Nanobody variants against Arabidopsis replication protein A 14 kDa subunit A

The surface this nanobody covers lies mostly on the helical C-terminal end of replication protein A 14 kDa subunit A from Arabidopsis thaliana. It is a patch of leucines and aromatic residues, joined by a phenylalanine from near the N terminus and accompanied by acidic side chains. All structures and effects described here come from computational prediction, and real binding may differ.

Target sequence: MDTSSPSAFVNGALLRRFIGQKVRTVIQVTGSEIGSVVGKSTDDLQIVVRGSSPPSPLTTYLEVIGIAESDNAIRAETWTNFGNTFDTQNYNELCKLANGEFKHLFI

Starting nanobody (VHH, 116 residues): QLQLVESGGGLVQAGGSMRLSCAASGTIDLIYMGWHRQAPGKQRELVAKIILGYPFYDDSVKGRFTISRDNTKNTVYLQMNSLKVEDTAVYYCAAAPRSSPDTIYWGQGTQVTVSS

Numbering runs sequentially along each chain and follows no antibody scheme. At the start, the binder's CDR2 supplies most of the interface through K49, I51, L52, Y54 and F56, with I31 contributing from CDR1 and R98, P101 and D102 from CDR3. Each mutant is built on and compared with the parent, meaning the best design so far.

Carrying K49I and L52S in CDR2 and D102L in CDR3, the binder is predicted to hold the target about as strongly as the parent does. In the parent, K49 hydrogen-bonds to the target's C-terminal backbone, L52 rests on target N90, E93 and L94, and D102 lies against target F102. The mutant cannot be placed reliably, so contacts do not explain the tie. The changes are not kept.

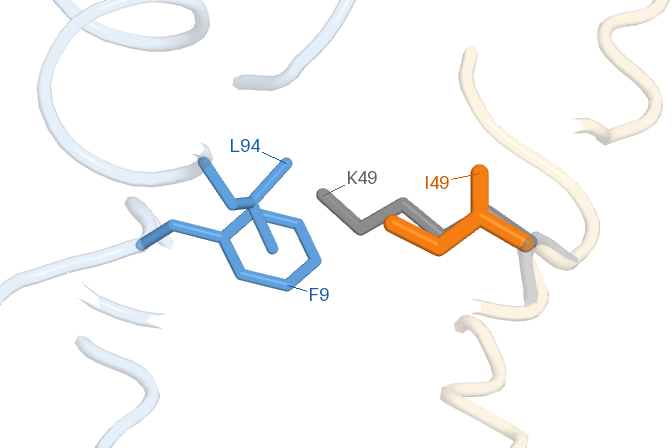
K49I near target F9 and L94, with the parent laid onto the mutant's pose, the old side chain in gray, the new one in orange and target residues in blue. Throughout, dashed lines are the polar contacts of just the one model drawn; the description keeps to bonds found in a majority of the models.

Once K49I alone is in the sequence, predicted affinity is lower. The lysine lies against target F106 and hydrogen-bonds to the backbone of target L105 and I107. An isoleucine side chain cannot make such bonds, which is a plausible cause, although the mutant's pose is uncertain. The earlier tie suggests that L52S, D102L or both offset this cost. K49 stays.

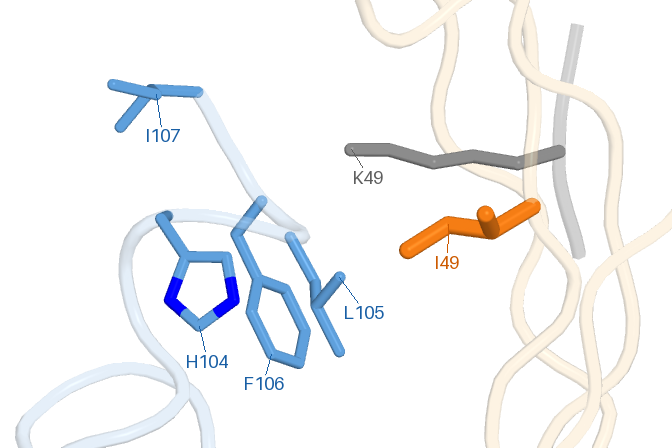
K49I with target H104, L105, F106 and I107.

The modelled effect of D102K on binding is an improvement over the parent. This CDR3 side chain moves from target F102 to H104, and the backbone of binder P101 gains a hydrogen bond to that histidine. Binder I51 also reaches target L94, while binder L52 leaves target N90. A positive charge may suit the neighbourhood of target E101, though no salt bridge appears. This mutant becomes the parent.

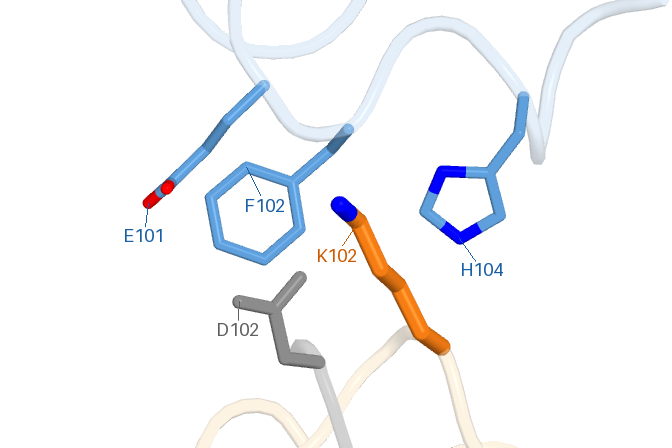
D102K with target E101, F102 and H104.

Against the parent, the P101N mutant roughly ties on predicted affinity. Like the CDR3 proline, the asparagine touches target F102 and makes a backbone hydrogen bond to target H104, and it adds a bond to target E101. However, the pose shifts, and CDR2 loses contacts with target F9, N90 and L94. Gains and losses may cancel, and P101 is retained.

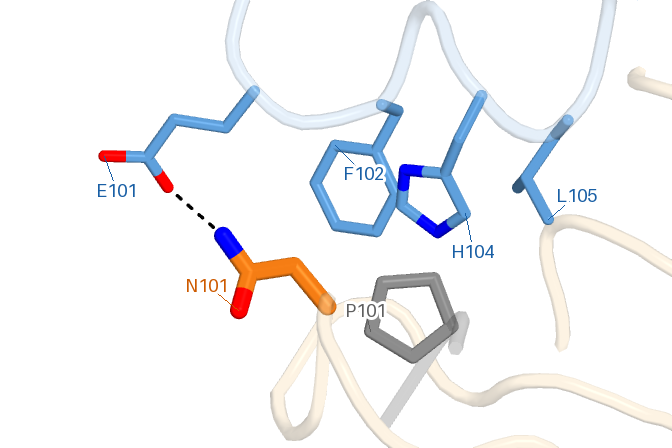
P101N with target E101, F102, H104 and L105.

Between R98V and the parent, computed binding gives a large advantage to the parent. The CDR3 arginine forms a salt bridge with target E93, for which valine has neither the charge nor the reach. No dependable pose emerges for the mutant, consistent with that pairing helping to position the binder. R98 stays.

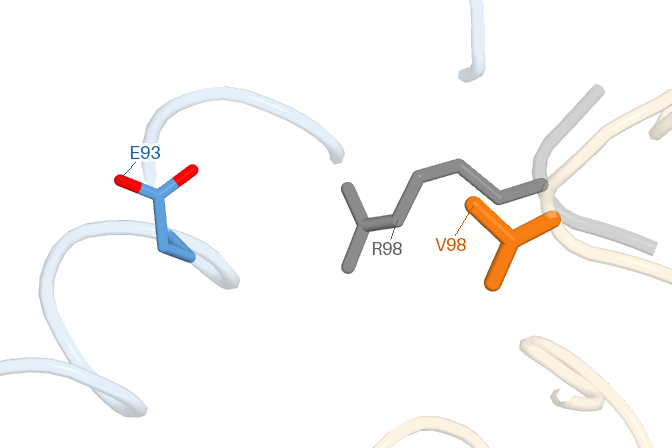
R98V with target E93.

Carrying Y54F and K102D, the binder is expected to form a stronger interaction than the parent. In CDR2, Y54 lies against target F9, F82 and Y91 as well as L94, and hydrogen-bonds to target E63. Without the hydroxyl, the ring settles among target F86, N90, Y91 and L94, perhaps a better seat for a wholly nonpolar group. Binder residue 102 returns to target F102, and binder L52 regains target N90. Because K102D restores the starting residue, Y54F alone accounts for the gain over the starting design. Both changes carry forward.

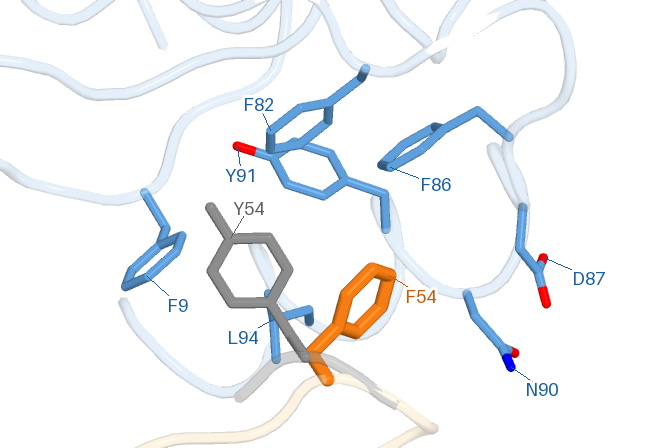
Y54F with target F9, F82, F86, N90, Y91 and L94.

Once I31V, G53S and A96T are in the sequence, predicted affinity is much higher. In CDR1, residue 31 trades target L97 for F102. Neither G53 in CDR2 nor A96 in CDR3 has a steady contact in the parent, whereas S53 hydrogen-bonds to target D87 and T96 rests on target F102 and L105. Binder P101 also meets target E101. Fuller coverage of the patch may explain the gain, but this mutant cannot assign it to any one change. It becomes the parent.

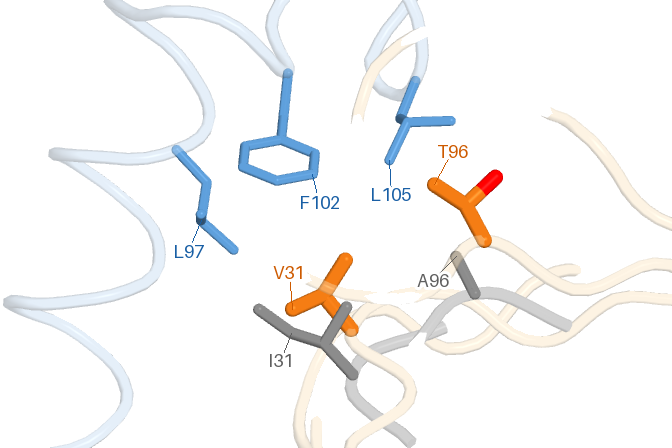
I31V and A96T with target L97, F102 and L105.

The computed effect of the reversion T96A on binding is about neutral. Alanine keeps the contact with target L105 and gives up target F102, while binder F56 picks up target L94 and the binder approaches the target's N terminus. The extra bulk of threonine appears dispensable in this setting, though the parent keeps T96.

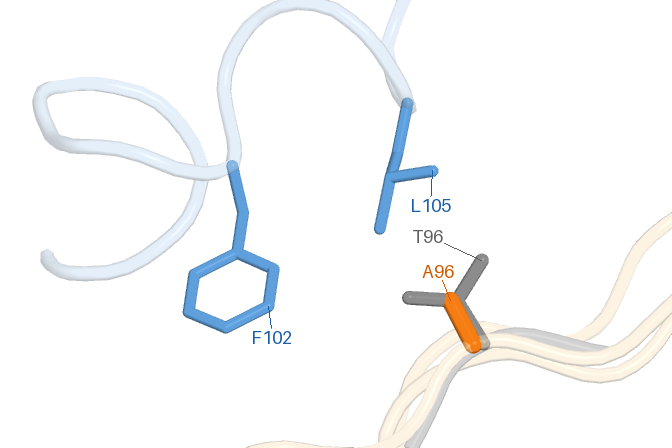
T96A with target F102 and L105.

Against the parent, the P101S mutant comes out about level on modelled affinity. Serine reproduces proline's contacts with target E101 and F102 and its backbone hydrogen bond to target H104. Together with the asparagine result, this suggests that the position works largely through its backbone and does not need the proline ring. The parent is unchanged.

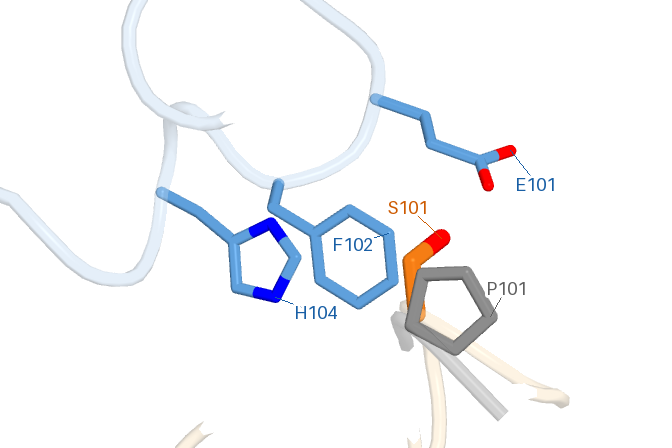
P101S with target E101, F102 and H104.

Setting F54N against the parent, predicted binding heavily favors the parent. Asparagine hydrogen-bonds to target N90 and still touches L94, but loses the ring's contacts with target F86 and Y91. Binder S53 also switches its hydrogen bond from target D87 to N90. A small polar group seems a poor substitute for a ring among aromatic neighbours, and F54 stays.

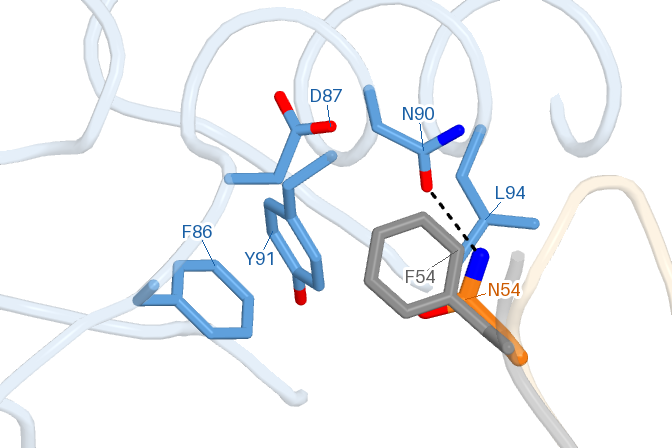
F54N with target F86, D87, N90, Y91 and L94.

Carrying L52T, the binder forms a weaker predicted interaction than the parent. The CDR2 leucine spans N90, E93, L94 and L97 along the target helix. Threonine keeps target N90 and E93 and bonds to the N90 backbone, but no longer reaches either leucine. The lost hydrophobic contact probably outweighs the new hydrogen bond, and the change is dropped.

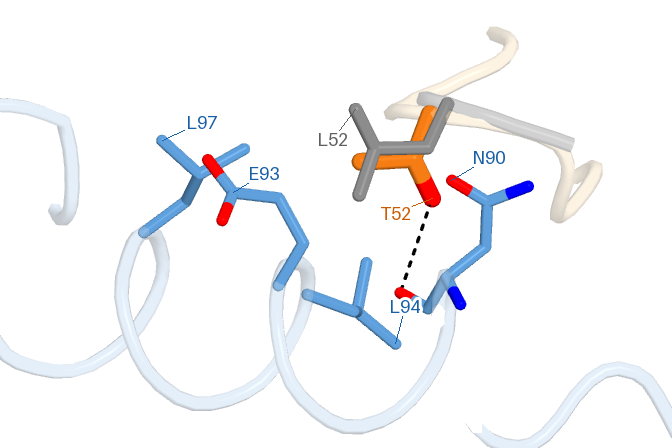
L52T with target N90, E93, L94 and L97.

Once F54I is in the sequence, affinity is expected to be far lower. Of the ring's target partners, isoleucine keeps only L94. Nearby, binder I51, L52 and S53 lose their respective contacts with target L94, N90 and D87. Hydrophobicity alone is apparently insufficient here, and the length and flat face of phenylalanine seem to matter. The parent stands.

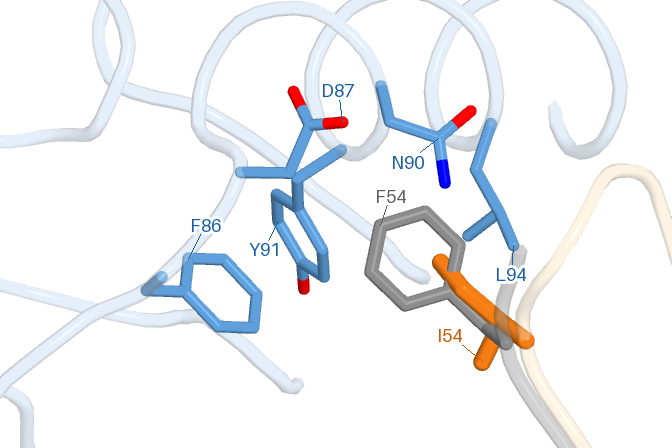
F54I with target F86, D87, N90, Y91 and L94.

The predicted effect of I51N on binding is a large reduction. In the parent, this CDR2 isoleucine sits among target L94, L105 and F106, whose side chains offer an amide no hydrogen-bond partner. Burying a polar group there is probably costly, although the mutant's placement is too uncertain to show it. I51 is retained.

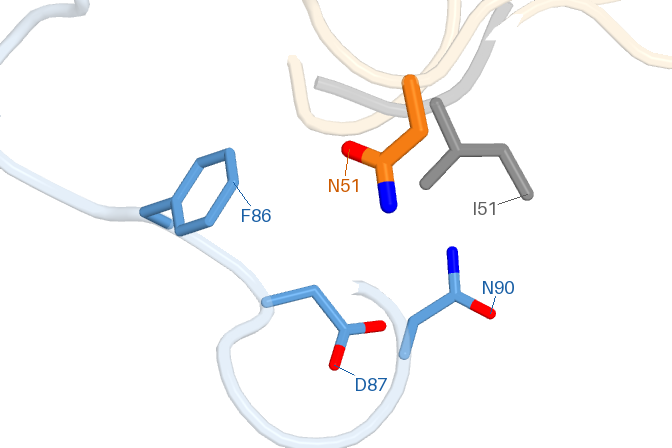
I51N near target F86, D87 and N90, with the parent laid onto the mutant's pose.

Against the parent, the mutant with I51M and P101S loses on computed affinity. Methionine keeps target L105 and F106 but misses L94, and binder S53 turns from target D87 to N90. Serine preserves the contacts of binder P101 and is about neutral alone, so I51M is the likely cause. A branched side chain may fit this spot better than a long, flexible one. Neither change is kept.

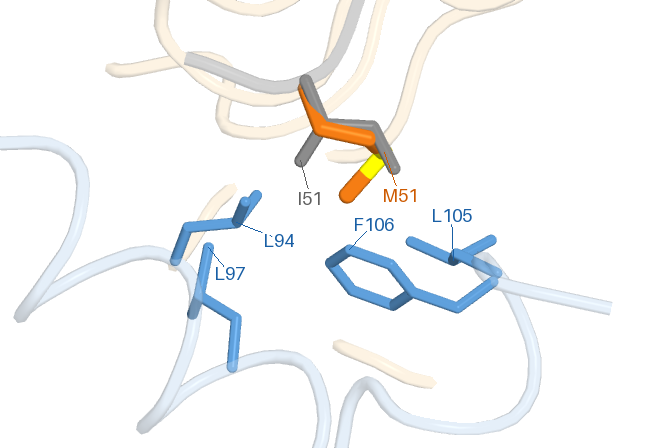
I51M with target L94, L97, L105 and F106.

Between the reversion S53G and the parent, predicted binding is roughly a tie. Glycine gives up the hydrogen bond to target D87, while the binder gains contacts with target M1, T3 and L94 and sheds others at target N90 and F102. The serine's bond may be worth little, or the rearrangement may make up for it. S53 remains.

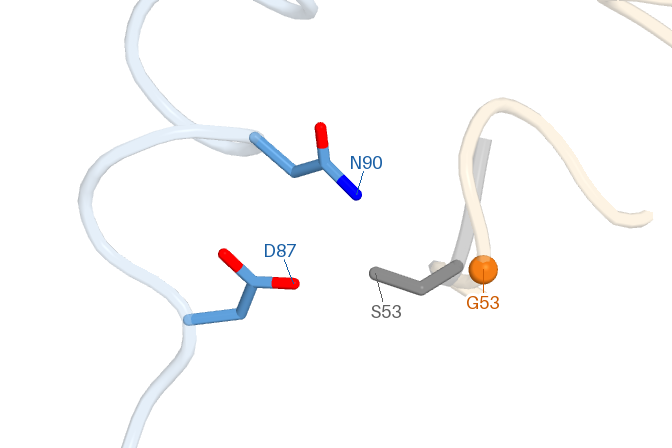
S53G with target D87 and N90.

Carrying S53Y, F54Y and P97F, the binder is modelled as binding far more weakly than the parent. Y53 loses the bond to target D87 and only grazes N90. Y54 returns to the earlier tyrosine arrangement, touching target F9 and bonding to E63 at the expense of F86 and N90. In CDR3, residue 97 just brushes target F102 in either form. The earlier preference for phenylalanine makes F54Y a suspect, but its share is not isolated here. All three changes are dropped.

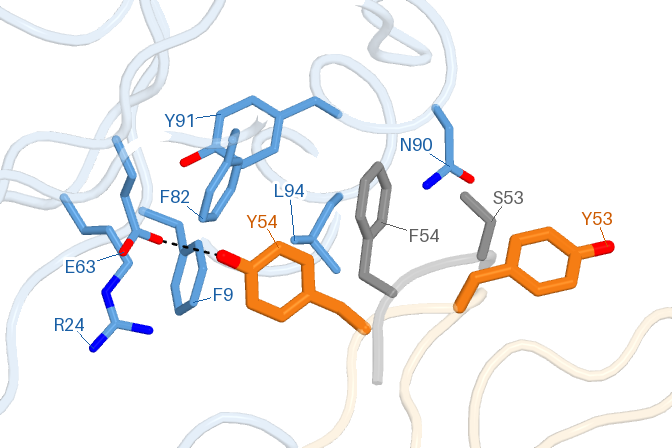
F54Y and S53Y with target F9, E63, F82, N90, Y91 and L94.

Once the reversion V31I is in the sequence, predicted affinity is essentially unchanged. The larger side chain touches target L97 as well as F102, while binder T96 loses target F102 and L105, so the two binder positions may share the work of covering this area. V31 stays. Each of I31V, G53S and A96T can thus be undone singly at little cost, suggesting that their joint gain depends on no one of them.

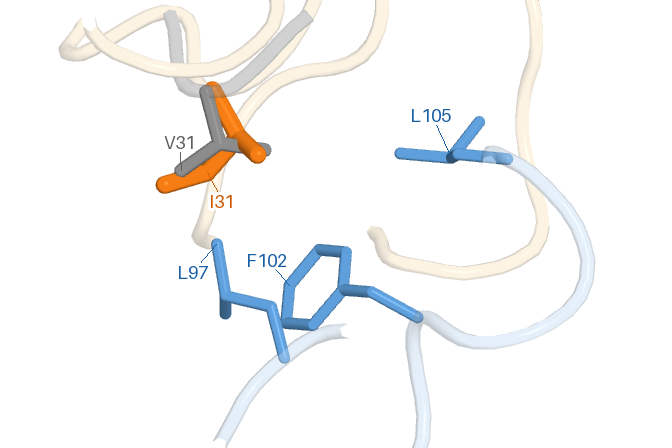
V31I with target L97, F102 and L105.

The expected effect of Y32E on binding, judged against the parent, is a steep reduction. The CDR1 tyrosine leans on target L105, and glutamate would put a negative charge in place of a ring beside that nonpolar side chain. This is a likely reason, though the mutant has no trustworthy pose to confirm it. Y32 is kept.

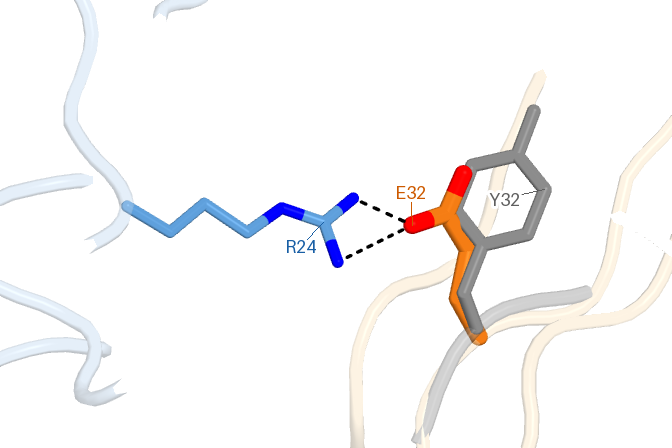
Y32E near target R24, with the parent laid onto the mutant's pose.

The best design overall carries I31V, G53S, Y54F and A96T. It is predicted to bind far better than the starting nanobody, and its interface is modelled with confidence.

Final sequence: QLQLVESGGGLVQAGGSMRLSCAASGTIDLVYMGWHRQAPGKQRELVAKIILSFPFYDDSVKGRFTISRDNTKNTVYLQMNSLKVEDTAVYYCAATPRSSPDTIYWGQGTQVTVSS

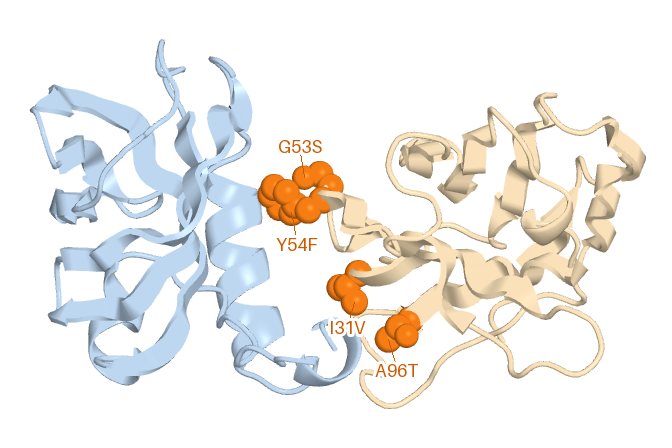
The whole final complex, with the target in pale blue, the binder in pale orange and the side chains changed by I31V, G53S, Y54F and A96T as orange spheres.

Against this target, the predictions favor a hydrophobic CDR2 with closely fitted shapes: phenylalanine at binder position 54 against target F86, Y91 and L94, isoleucine at 51 among target L94, L105 and F106, and leucine at 52 reaching target L94 and L97. Around that core they favor binder Y32 on target L105, binder K49 bonding to the target's C-terminal backbone, and binder R98 paired with target E93.

Binder V31, S53 and T96 are favored as a group, though each can revert alone. Binder position 101 accepts proline, serine or asparagine, and lysine at 102 helps alongside Y54 but is untested with F54. The predictions argue against polar replacements at binder positions 51, 52 and 54, an acid at 32, and aliphatic replacements for K49 or R98. They also disfavor seemingly mild swaps in the core, namely methionine at 51 and isoleucine or tyrosine at 54.